A histidine on a helix of the target, a PqqD family protein from the Bacillus cereus group, sat beneath the aspartate and phenylalanine side chains of a nanobody's CDR2 loop. This nanobody was the starting design for a series of trials. All structures and outcomes described here were computed, and none was measured in an experiment.

Target sequence (possibly one domain of the protein): MIIRQNDMVSSTIHDEEVVLLDMSKEIYYGLEGATMLLWNELSDGPVDTIKILEKWKSKYDHSEEEVEHIFSQSLHELTSRDLVVIDT

Starting nanobody: QVQLVESGGGLVQPGGRLRLSCAASGFTSNIFIMQWYRQSPGTERELVAAIDMFDDSTDYGDSVKGRFTISRDNAKTTVYLEMNSLKPEDTATYYCSAINVYGKYWGRGTQVTVSS

Computed backbone of the complex, before any changes:
């Protein structure tokens, strides 16, 4: 499926974190770890989750199930807050 | 063919309880998360509860915490929403949702009506 950053969210990279401002809600979020990595995968526009997950499975020294789980948790965190949008 | 089928909706009095079920079939990849959403006429669809299909960890909307419980069967093909201490504000169409690597999928919904 195709996912993208919400256009109403601005981001600033600060050391080991990304700070997000949701301009529609006027809320700040701090991202770190796998959730930050997922956000950054979308920096250049919409990406297919299949490609992100394949990249993570090849790059990280974890089982495929562990990588899927980490990806799933990161995706849920971002989509449940409307920071990332699933395109139809 | 992927299907999500909700059941267990109905009419109940305030303070009552209901159990919703969502049967998932036809998925060829691991389901990441299953969720319950609800929507009343003229409102946006809101997340009610979610369950991580890898470790069974759960998440709830603030308005239902302590009253609703999401769970699943041991075969991991059916997800439940146990609804207790129901209020008129819980009246909505309840939708099951599932997310995998290929997409986000929705059931047709089941109506819950809480009225005296």
């Amino acid at each position: 499926m195709i996912i993208r950053q919400n256009d109403m969210v601005s981001s600033t990279i600060h050391d080991e974190e990304v700070v997000l401002l949701d301009m529609s809600k006027e809320i700040y979020y701090g991202l770190e770890g796998a959730t930050m990595l997922l956000w950054n995968e979308l920096s250049d526009g919409p990406v297919d989750t299949i490609k992100i997950l394949e990249k993570w499975k090849s790059k990280y020294d974890h089982s495929e199930e562990e990588v899927e789980h980490i990806f799933s948790q990161s995706l849920h965190e971002l989509t449940s807050r409307d920071l990332v949008v699933i395109d139809t | 063919q992927v299907q999500l089928v909700e059941s267990g909706g109905g009419l109940v009095q305030p303070g009552g309880r209901l159990r919703l079920s969502c049967a998932a079939s036809g998925f060829t990849s691991n389901i990441f998360i299953m969720q319950w959403y609800r929507q009343s006429p003229g409102t946006e669809r809101e997340l009610v509860a979610a369950i991580d299909m890898f470790d069974d960890s759960t998440d709830y909307g603030d308005s239902v915490k302590g009253r609703f419980t999401i769970s699943r069967d041991n075969a991991k093909t059916t997800v439940y929403l146990e609804m207790n201490s129901l209020k008129p504000e819980d009246t909505a169409t309840y939708y099951c949702s599932a997310i995998n690597v290929y997409g986000k999928y929705w059931g047709r919904g089941t109506q819950v009506t809480v009225s005296s």

Numbering runs sequentially along each chain and follows no antibody scheme. That histidine was target His69, and the nanobody's CDR1 lay along the same helix. CDR3 reached the target's N-terminal Met1, a second helix bearing Thr49, Ile50 and Leu53, and a strand bearing Ile86. Every change was made in the nanobody and compared with the baseline, the best design up to that point.

## Trial 1: D52E/G103L

D52E/G103L made predicted binding far weaker, and the complex could not be modelled reliably. In the baseline, CDR2 Asp52 hydrogen-bonded to target His69, while CDR3 Gly103 only grazed target Met1. Glutamate may have carried the carboxylate too far, or leucine may have crowded a loop that relied on glycine's flexibility.

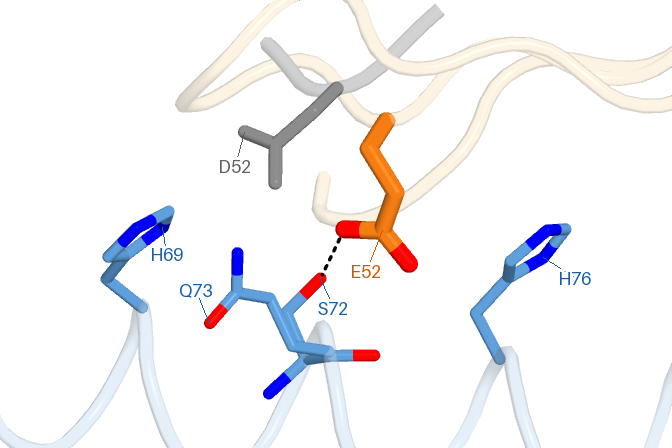
D52E near target His69, Ser72, Gln73 and His76, with the old side chain gray, the new one orange and target residues blue. Here and below, any dashes link polar atoms that lie close in one sampled model; only those that persist from model to model count as bonds in the text.

## Trial 2: V101Y/Y102F

With V101Y/Y102F, predicted affinity fell steeply and no dependable binding geometry emerged. CDR3 Val101 had rested against target Thr49, Ile50 and Leu53, its backbone hydrogen-bonding to Thr49 and the Met1 backbone. Its neighbor Tyr102 lay on target Ile50. Phenylalanine preserved that ring, so the bulk added at 101 was the likelier problem, although neither change was tested alone.

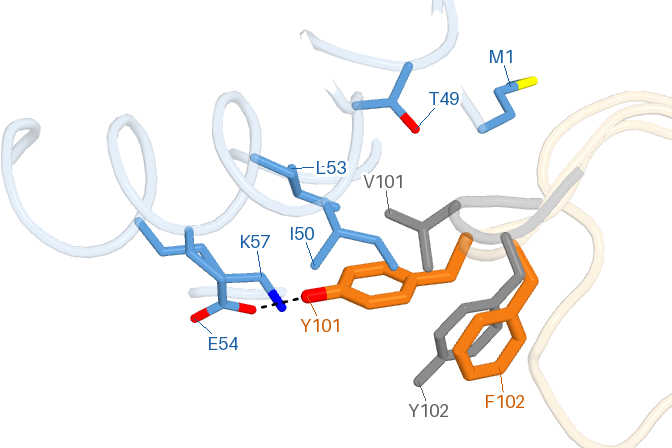
V101Y/Y102F beside target Met1, Thr49, Ile50 and Leu53.

## Trial 3: F32K/F54N

F32K/F54N gave much weaker predicted binding, with the nanobody's placement uncertain. CDR1 Phe32 had covered target Phe71 and Ser72, and CDR2 Phe54 had spread across target Glu65, Glu68, His69 and Ser72. Replacing both flat rings with polar side chains probably removed much of the surface buried against this helix.

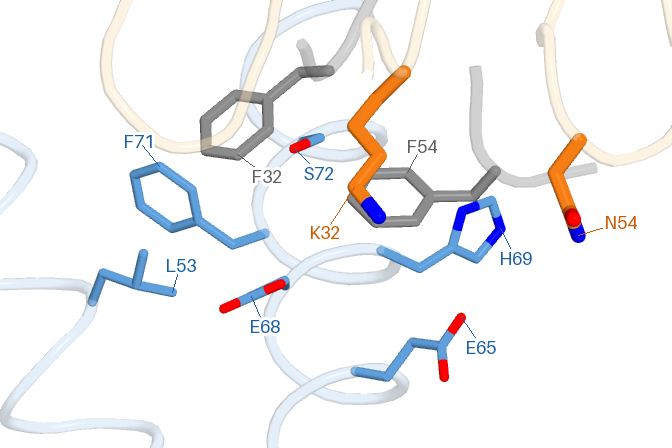
F32K/F54N with target Glu65, Glu68, His69, Phe71 and Ser72.

## Trial 4: F32N/D55T

Predicted affinity for F32N/D55T fell far below the baseline, and the model settled on no trustworthy complex. Asparagine was a small, polar substitute for the Phe32 ring against target Phe71. Threonine removed the charge of CDR2 Asp55, which had lain against target His69 and hydrogen-bonded to it. Either could have contributed.

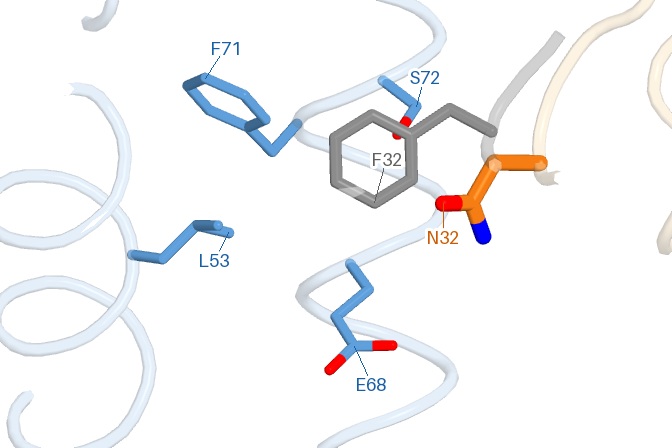
F32N near target Leu53, Glu68, Phe71 and Ser72.

## Trial 5: F54K/D55N

F54K/D55N greatly weakened predicted binding and left the docking unresolved. Lysine at 54 might have been expected to suit the acidic target residues Glu65 and Glu68. Any such attraction apparently failed to offset the loss of the Phe54 ring together with the Asp55 charge beside target His69.

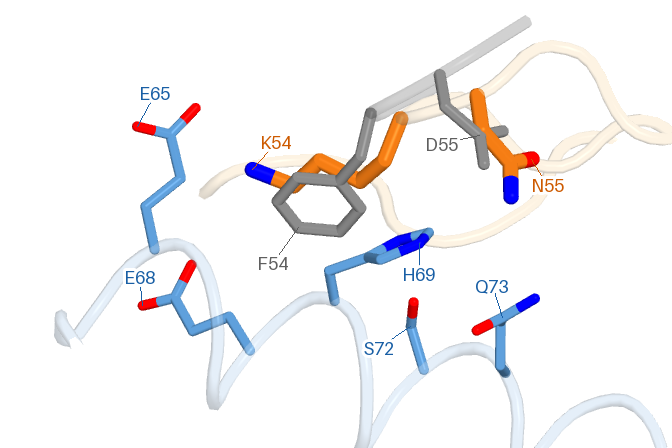
F54K/D55N facing target Glu65, Glu68, His69 and Ser72.

## Trial 6: D52G/G103Q

After D52G/G103Q, predicted affinity dropped sharply, without a credible bound arrangement. Glycine left no side chain to make the Asp52 hydrogen bond to target His69, and glutamine added bulk near target Met1. The same positions had changed together in trial 1, so their effects remained inseparable.

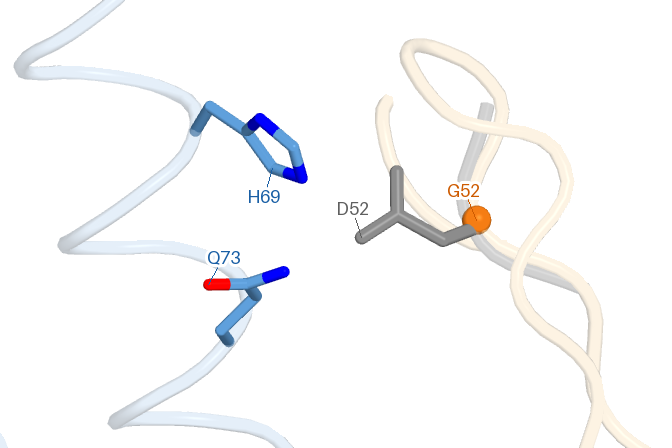
D52G near target His69 and Gln73, with the variant laid onto the earlier design's pose.

## Trial 7: F54G/D55E

Predicted binding was far weaker for F54G/D55E, whose position on the target was poorly defined. Glutamate kept the negative charge of Asp55 on a longer arm, but glycine stripped away the ring that had spanned target Glu65 to Ser72. Retaining an acid near target His69 was evidently insufficient.

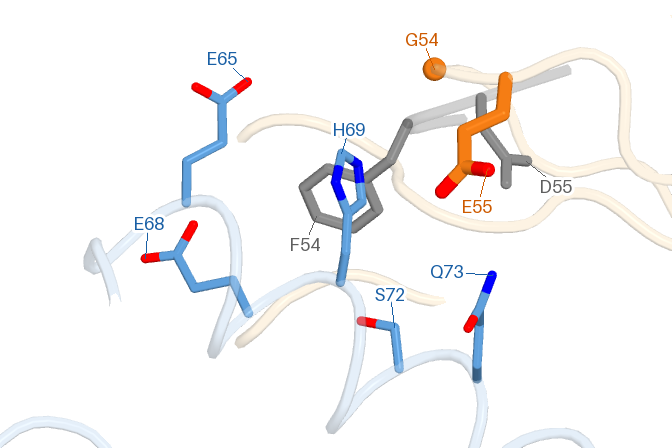
F54G/D55E alongside target Glu65, Glu68, His69 and Ser72.

## Trial 8: D52N/N100A

D52N/N100A caused a large fall in predicted affinity, and no reliable interface was obtained. Asparagine matched Asp52 in size but lacked its charge, which may have mattered beside target His69. CDR3 Asn100 had only brushed target Met1, although it could have helped shape its own loop.

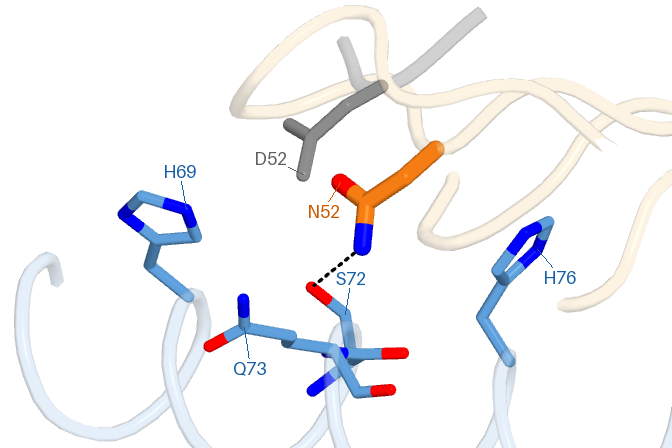
D52N with target His69, Ser72, Gln73 and His76.

## Trial 9: Y102M/G103L

For Y102M/G103L, predicted binding was much weaker and the binding mode uncertain. Flexible methionine replaced the Tyr102 ring on target Ile50, and leucine again replaced Gly103. Every substitution of this glycine had accompanied a large loss, consistent with a need for a small, flexible residue, but each had come with a second change.

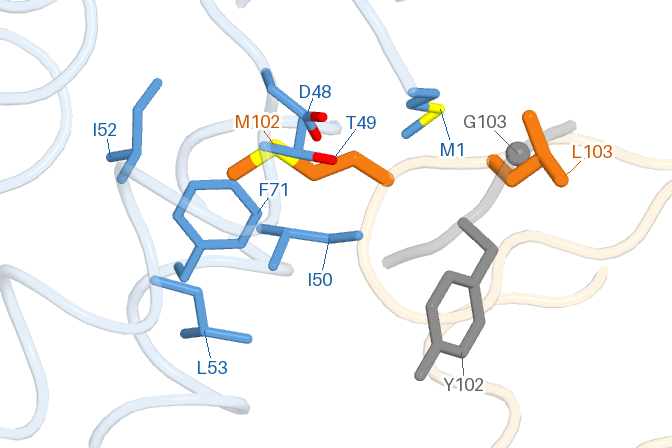
Y102M/G103L near target Met1, Thr49, Ile50 and Leu53, with the variant laid onto the earlier design's pose.

## Trial 10: D56G/K104Q

D56G/K104Q raised predicted affinity and became the baseline. CDR2 position 56 made no persistent contact with the target before or after, and CDR3 Gln104 lay against target Ile86 as Lys104 had. The contacts therefore did not explain the gain. Glycine may have eased the CDR2 turn, or a neutral side chain may have better suited the nonpolar Ile86. Both changes were carried forward.

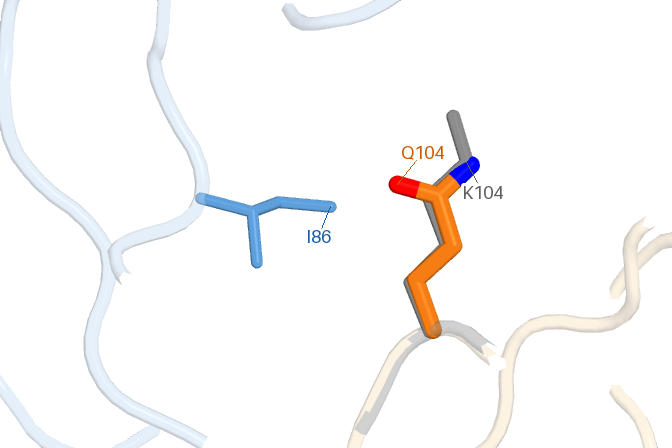
K104Q beside target Ile86.

## Trial 11: F54R/V101N

F54R/V101N lowered predicted affinity substantially. Arg54 hydrogen-bonded to the backbone of target Glu65 and still lay against Glu65 and His69, but no longer covered Glu68 or Ser72. Asn101 lost the backbone hydrogen bonds of Val101 and merely skimmed its former partners.

Elsewhere, nanobody Asn30 lost its hydrogen bond to target Glu68, and Phe32 left target Phe71. Nanobody Ile33 reached target Ser72, Gln35 bonded to target His76, and framework Glu44 approached the like-charged target Asp82. The new polar contacts apparently could not replace close nonpolar packing.

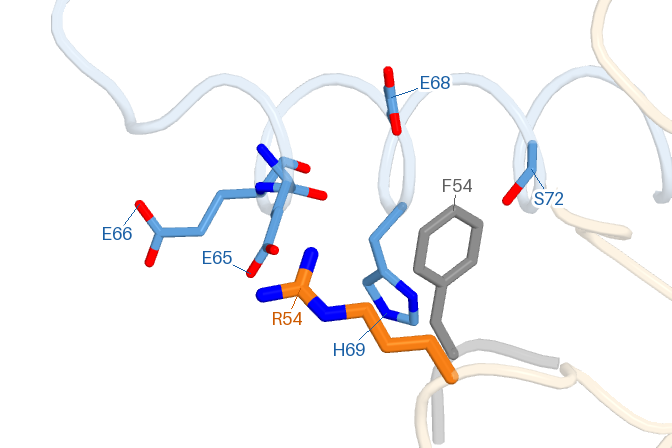
F54R with target Glu65, Glu68, His69 and Ser72.

## Trial 12: F32S/D52A

Predicted binding weakened greatly with F32S/D52A. Ser32 hydrogen-bonded to target Ser72 but gave up the contact with Phe71. Ala52 could form no side-chain hydrogen bond and made only glancing contact with target His69 and Gln73. Nanobody Phe54 also slipped off target Glu68 and Ser72, and the Asn30 bond was lost. Ile33, Gln35 and Glu44 gained the same neighbors as in trial 11. Shrinking these side chains seemed to loosen contacts beyond their own positions.

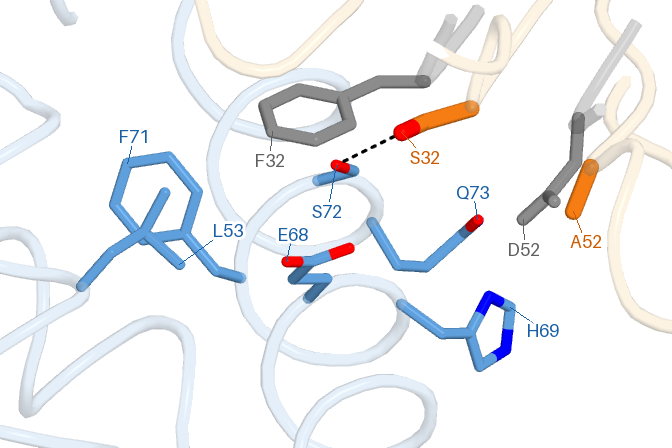
F32S/D52A near target His69, Phe71, Ser72 and Gln73.

## Trial 13: D52H/V101F

D52H/V101F sent predicted affinity far down, with no convincing model of the complex. Histidine replaced the short acid facing target His69 with a ring. Phenylalanine, like tyrosine in trial 2, was probably too large for the place Val101 occupied against target Thr49, Ile50 and Leu53.

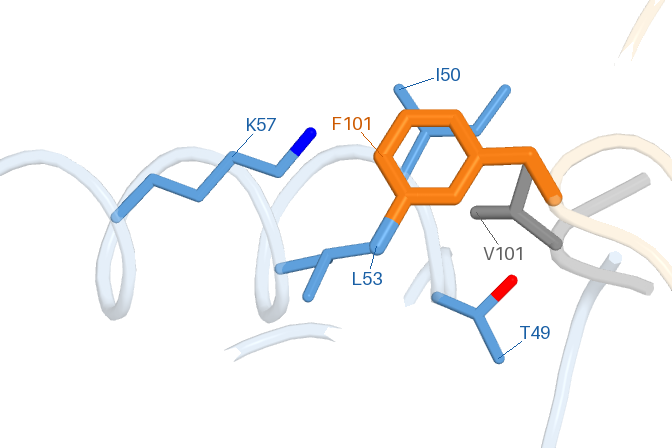
V101F beside target Thr49, Ile50, Leu53 and Lys57.

## Trial 14: F54S/D55N

The F54S/D55N variant had much weaker predicted binding and could not be placed with confidence. Serine offered little surface to the helix around target His69, and asparagine neutralized position 55. Small, polar and basic replacements for Phe54 had all accompanied large losses, suggesting that the ring mattered, though it was never changed alone.

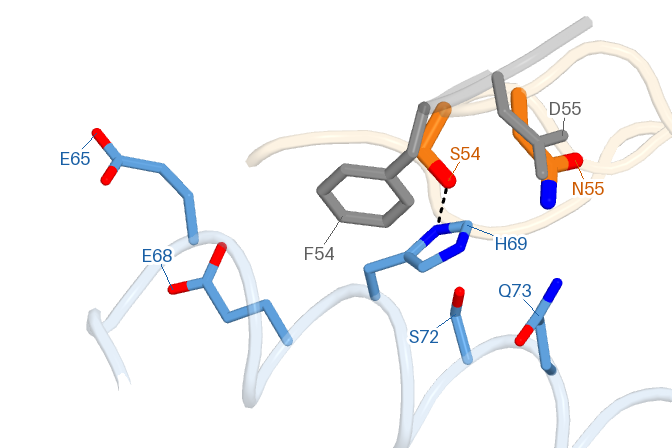
F54S/D55N with target Glu65, Glu68, His69 and Ser72.

## Trial 15: F32T/V101L

With F32T/V101L, predicted affinity fell, though less steeply than in the preceding trial. Thr32 touched and hydrogen-bonded to target Ser72 but did not reach Phe71. Leu101 kept target Leu53 and met Glu68, while losing Thr49, Ile50 and the backbone hydrogen bonds. Even a modestly longer aliphatic side chain thus appeared to unseat CDR3.

Nanobody Asn30 and Phe54 lost the same contacts as in trial 12. Gln35 and framework Leu47 engaged target His76, and Glu44 again neared target Asp82.

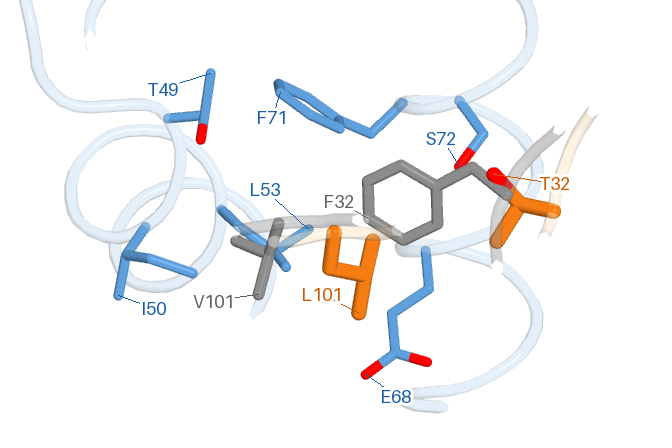
F32T/V101L among target Thr49, Ile50, Leu53, Glu68, Phe71 and Ser72.

## Trial 16: N100Y/Q104F

N100Y/Q104F left predicted binding far weaker. Tyr100 found no stable partner on the target, whereas Phe104 extended from target Ile86 to Met1 and Thr79. The nanobody shifted, with Ile33 meeting target Ser72, and Gln35 and Leu47 meeting His76. Meanwhile Phe32 lost target Phe71, and both Asn30 and Phe54 lost Glu68. The extra packing in CDR3 seemingly came at the expense of the fit elsewhere.

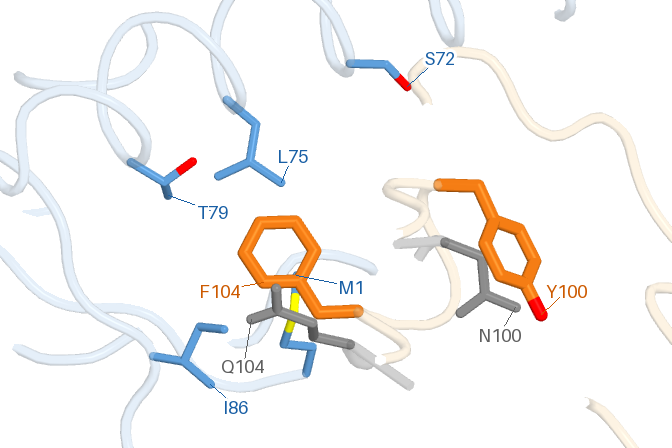
N100Y/Q104F near target Met1, Leu75, Thr79 and Ile86.

## Trial 17: N30D/N100W

Predicted affinity declined sharply for N30D/N100W, and the bound orientation was uncertain. CDR1 Asn30 had hydrogen-bonded to target Glu68, so aspartate probably set one negative charge against another. Tryptophan may also have distorted CDR3, since neither smaller nor larger replacements for Asn100 had been part of an improvement.

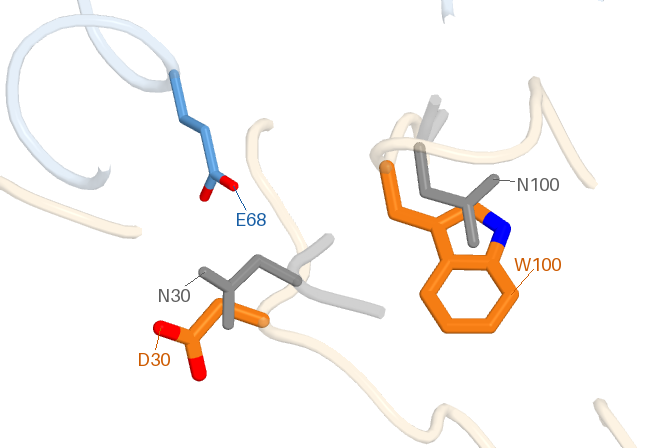
N30D/N100W with target Glu68.

## Trial 18: N30K/I33F

N30K/I33F made predicted binding far stronger, and both changes were kept. CDR1 Ile33 had touched only target His76, whereas Phe33 lay across Ser72, Gln73 and His76. Neighboring Phe32 gained target Leu75. Lys30 gave up the hydrogen bond to target Glu68 and made no lasting contact, though its charge may have suited the acidic surroundings. Broader aromatic coverage of the helix was the likelier explanation, but the changes were not separated.

Nanobody Asp55 lost its hydrogen bond to target His69. Gln35 bonded to target His76 and Glu44 approached target Asp82, but both features had also appeared in variants with weaker predicted binding.

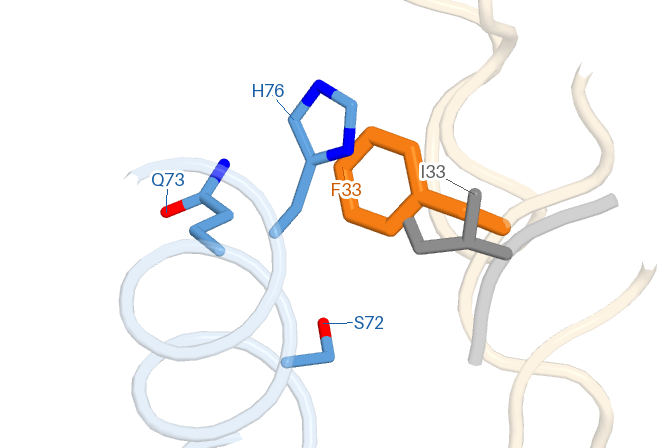
I33F against target Ser72, Gln73 and His76.

## The final design

The trial 18 design was the best overall. It carried N30K/I33F/D56G/K104Q, with a confidently modelled interface and far higher predicted affinity than the starting nanobody.

Final nanobody: QVQLVESGGGLVQPGGRLRLSCAASGFTSKIFFMQWYRQSPGTERELVAAIDMFDGSTDYGDSVKGRFTISRDNAKTTVYLEMNSLKPEDTATYYCSAINVYGQYWGRGTQVTVSS

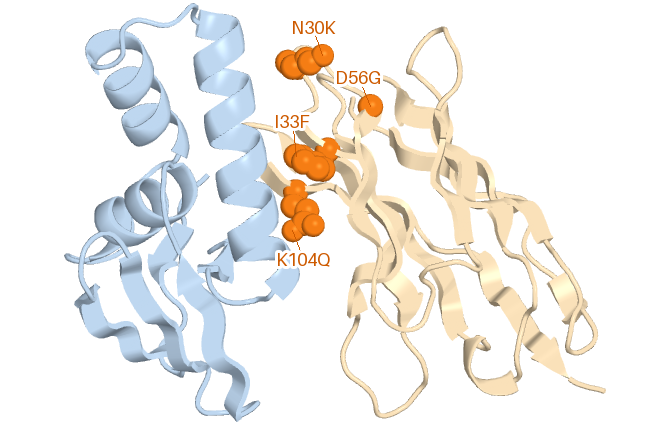
The whole final complex, with the target pale blue, the nanobody pale orange and side chains that differ from the start as orange spheres.

## What the predictions favored

The predictions favored aromatic coverage of the target helix from Glu65 to His76. Nanobody Phe54 covered Glu65, Glu68, His69 and Ser72, Phe32 covered Phe71, Ser72 and Leu75, and Phe33 covered Ser72, Gln73 and His76. Short polar side chains complemented these rings: Asp52 hydrogen-bonded to target His69 and Gln73, Asp55 lay against His69, and Gln35 and Asp59 bonded to His76. The side-chain hydrogen bonds originally made by Asn30 and Asp55 were dispensable.

In CDR3, the models favored a compact valine at 101, fitted against target Thr49, Ile50 and Leu53 with its backbone bonded to Met1 and Thr49. Around it, nanobody Ile99 met target Met1 and Leu75, Tyr102 met Ile50, and Gln104 met Ile86.

Because changes came in pairs, the preferences at single positions remained inferences. With that limit, the predictions argued against trading the rings at 32 and 54 for small or polar side chains, replacing Asp52, or making position 101 larger or polar. They also disfavored bulk at 100 and 103, a ring at 104, and an acid at 30 facing target Glu68.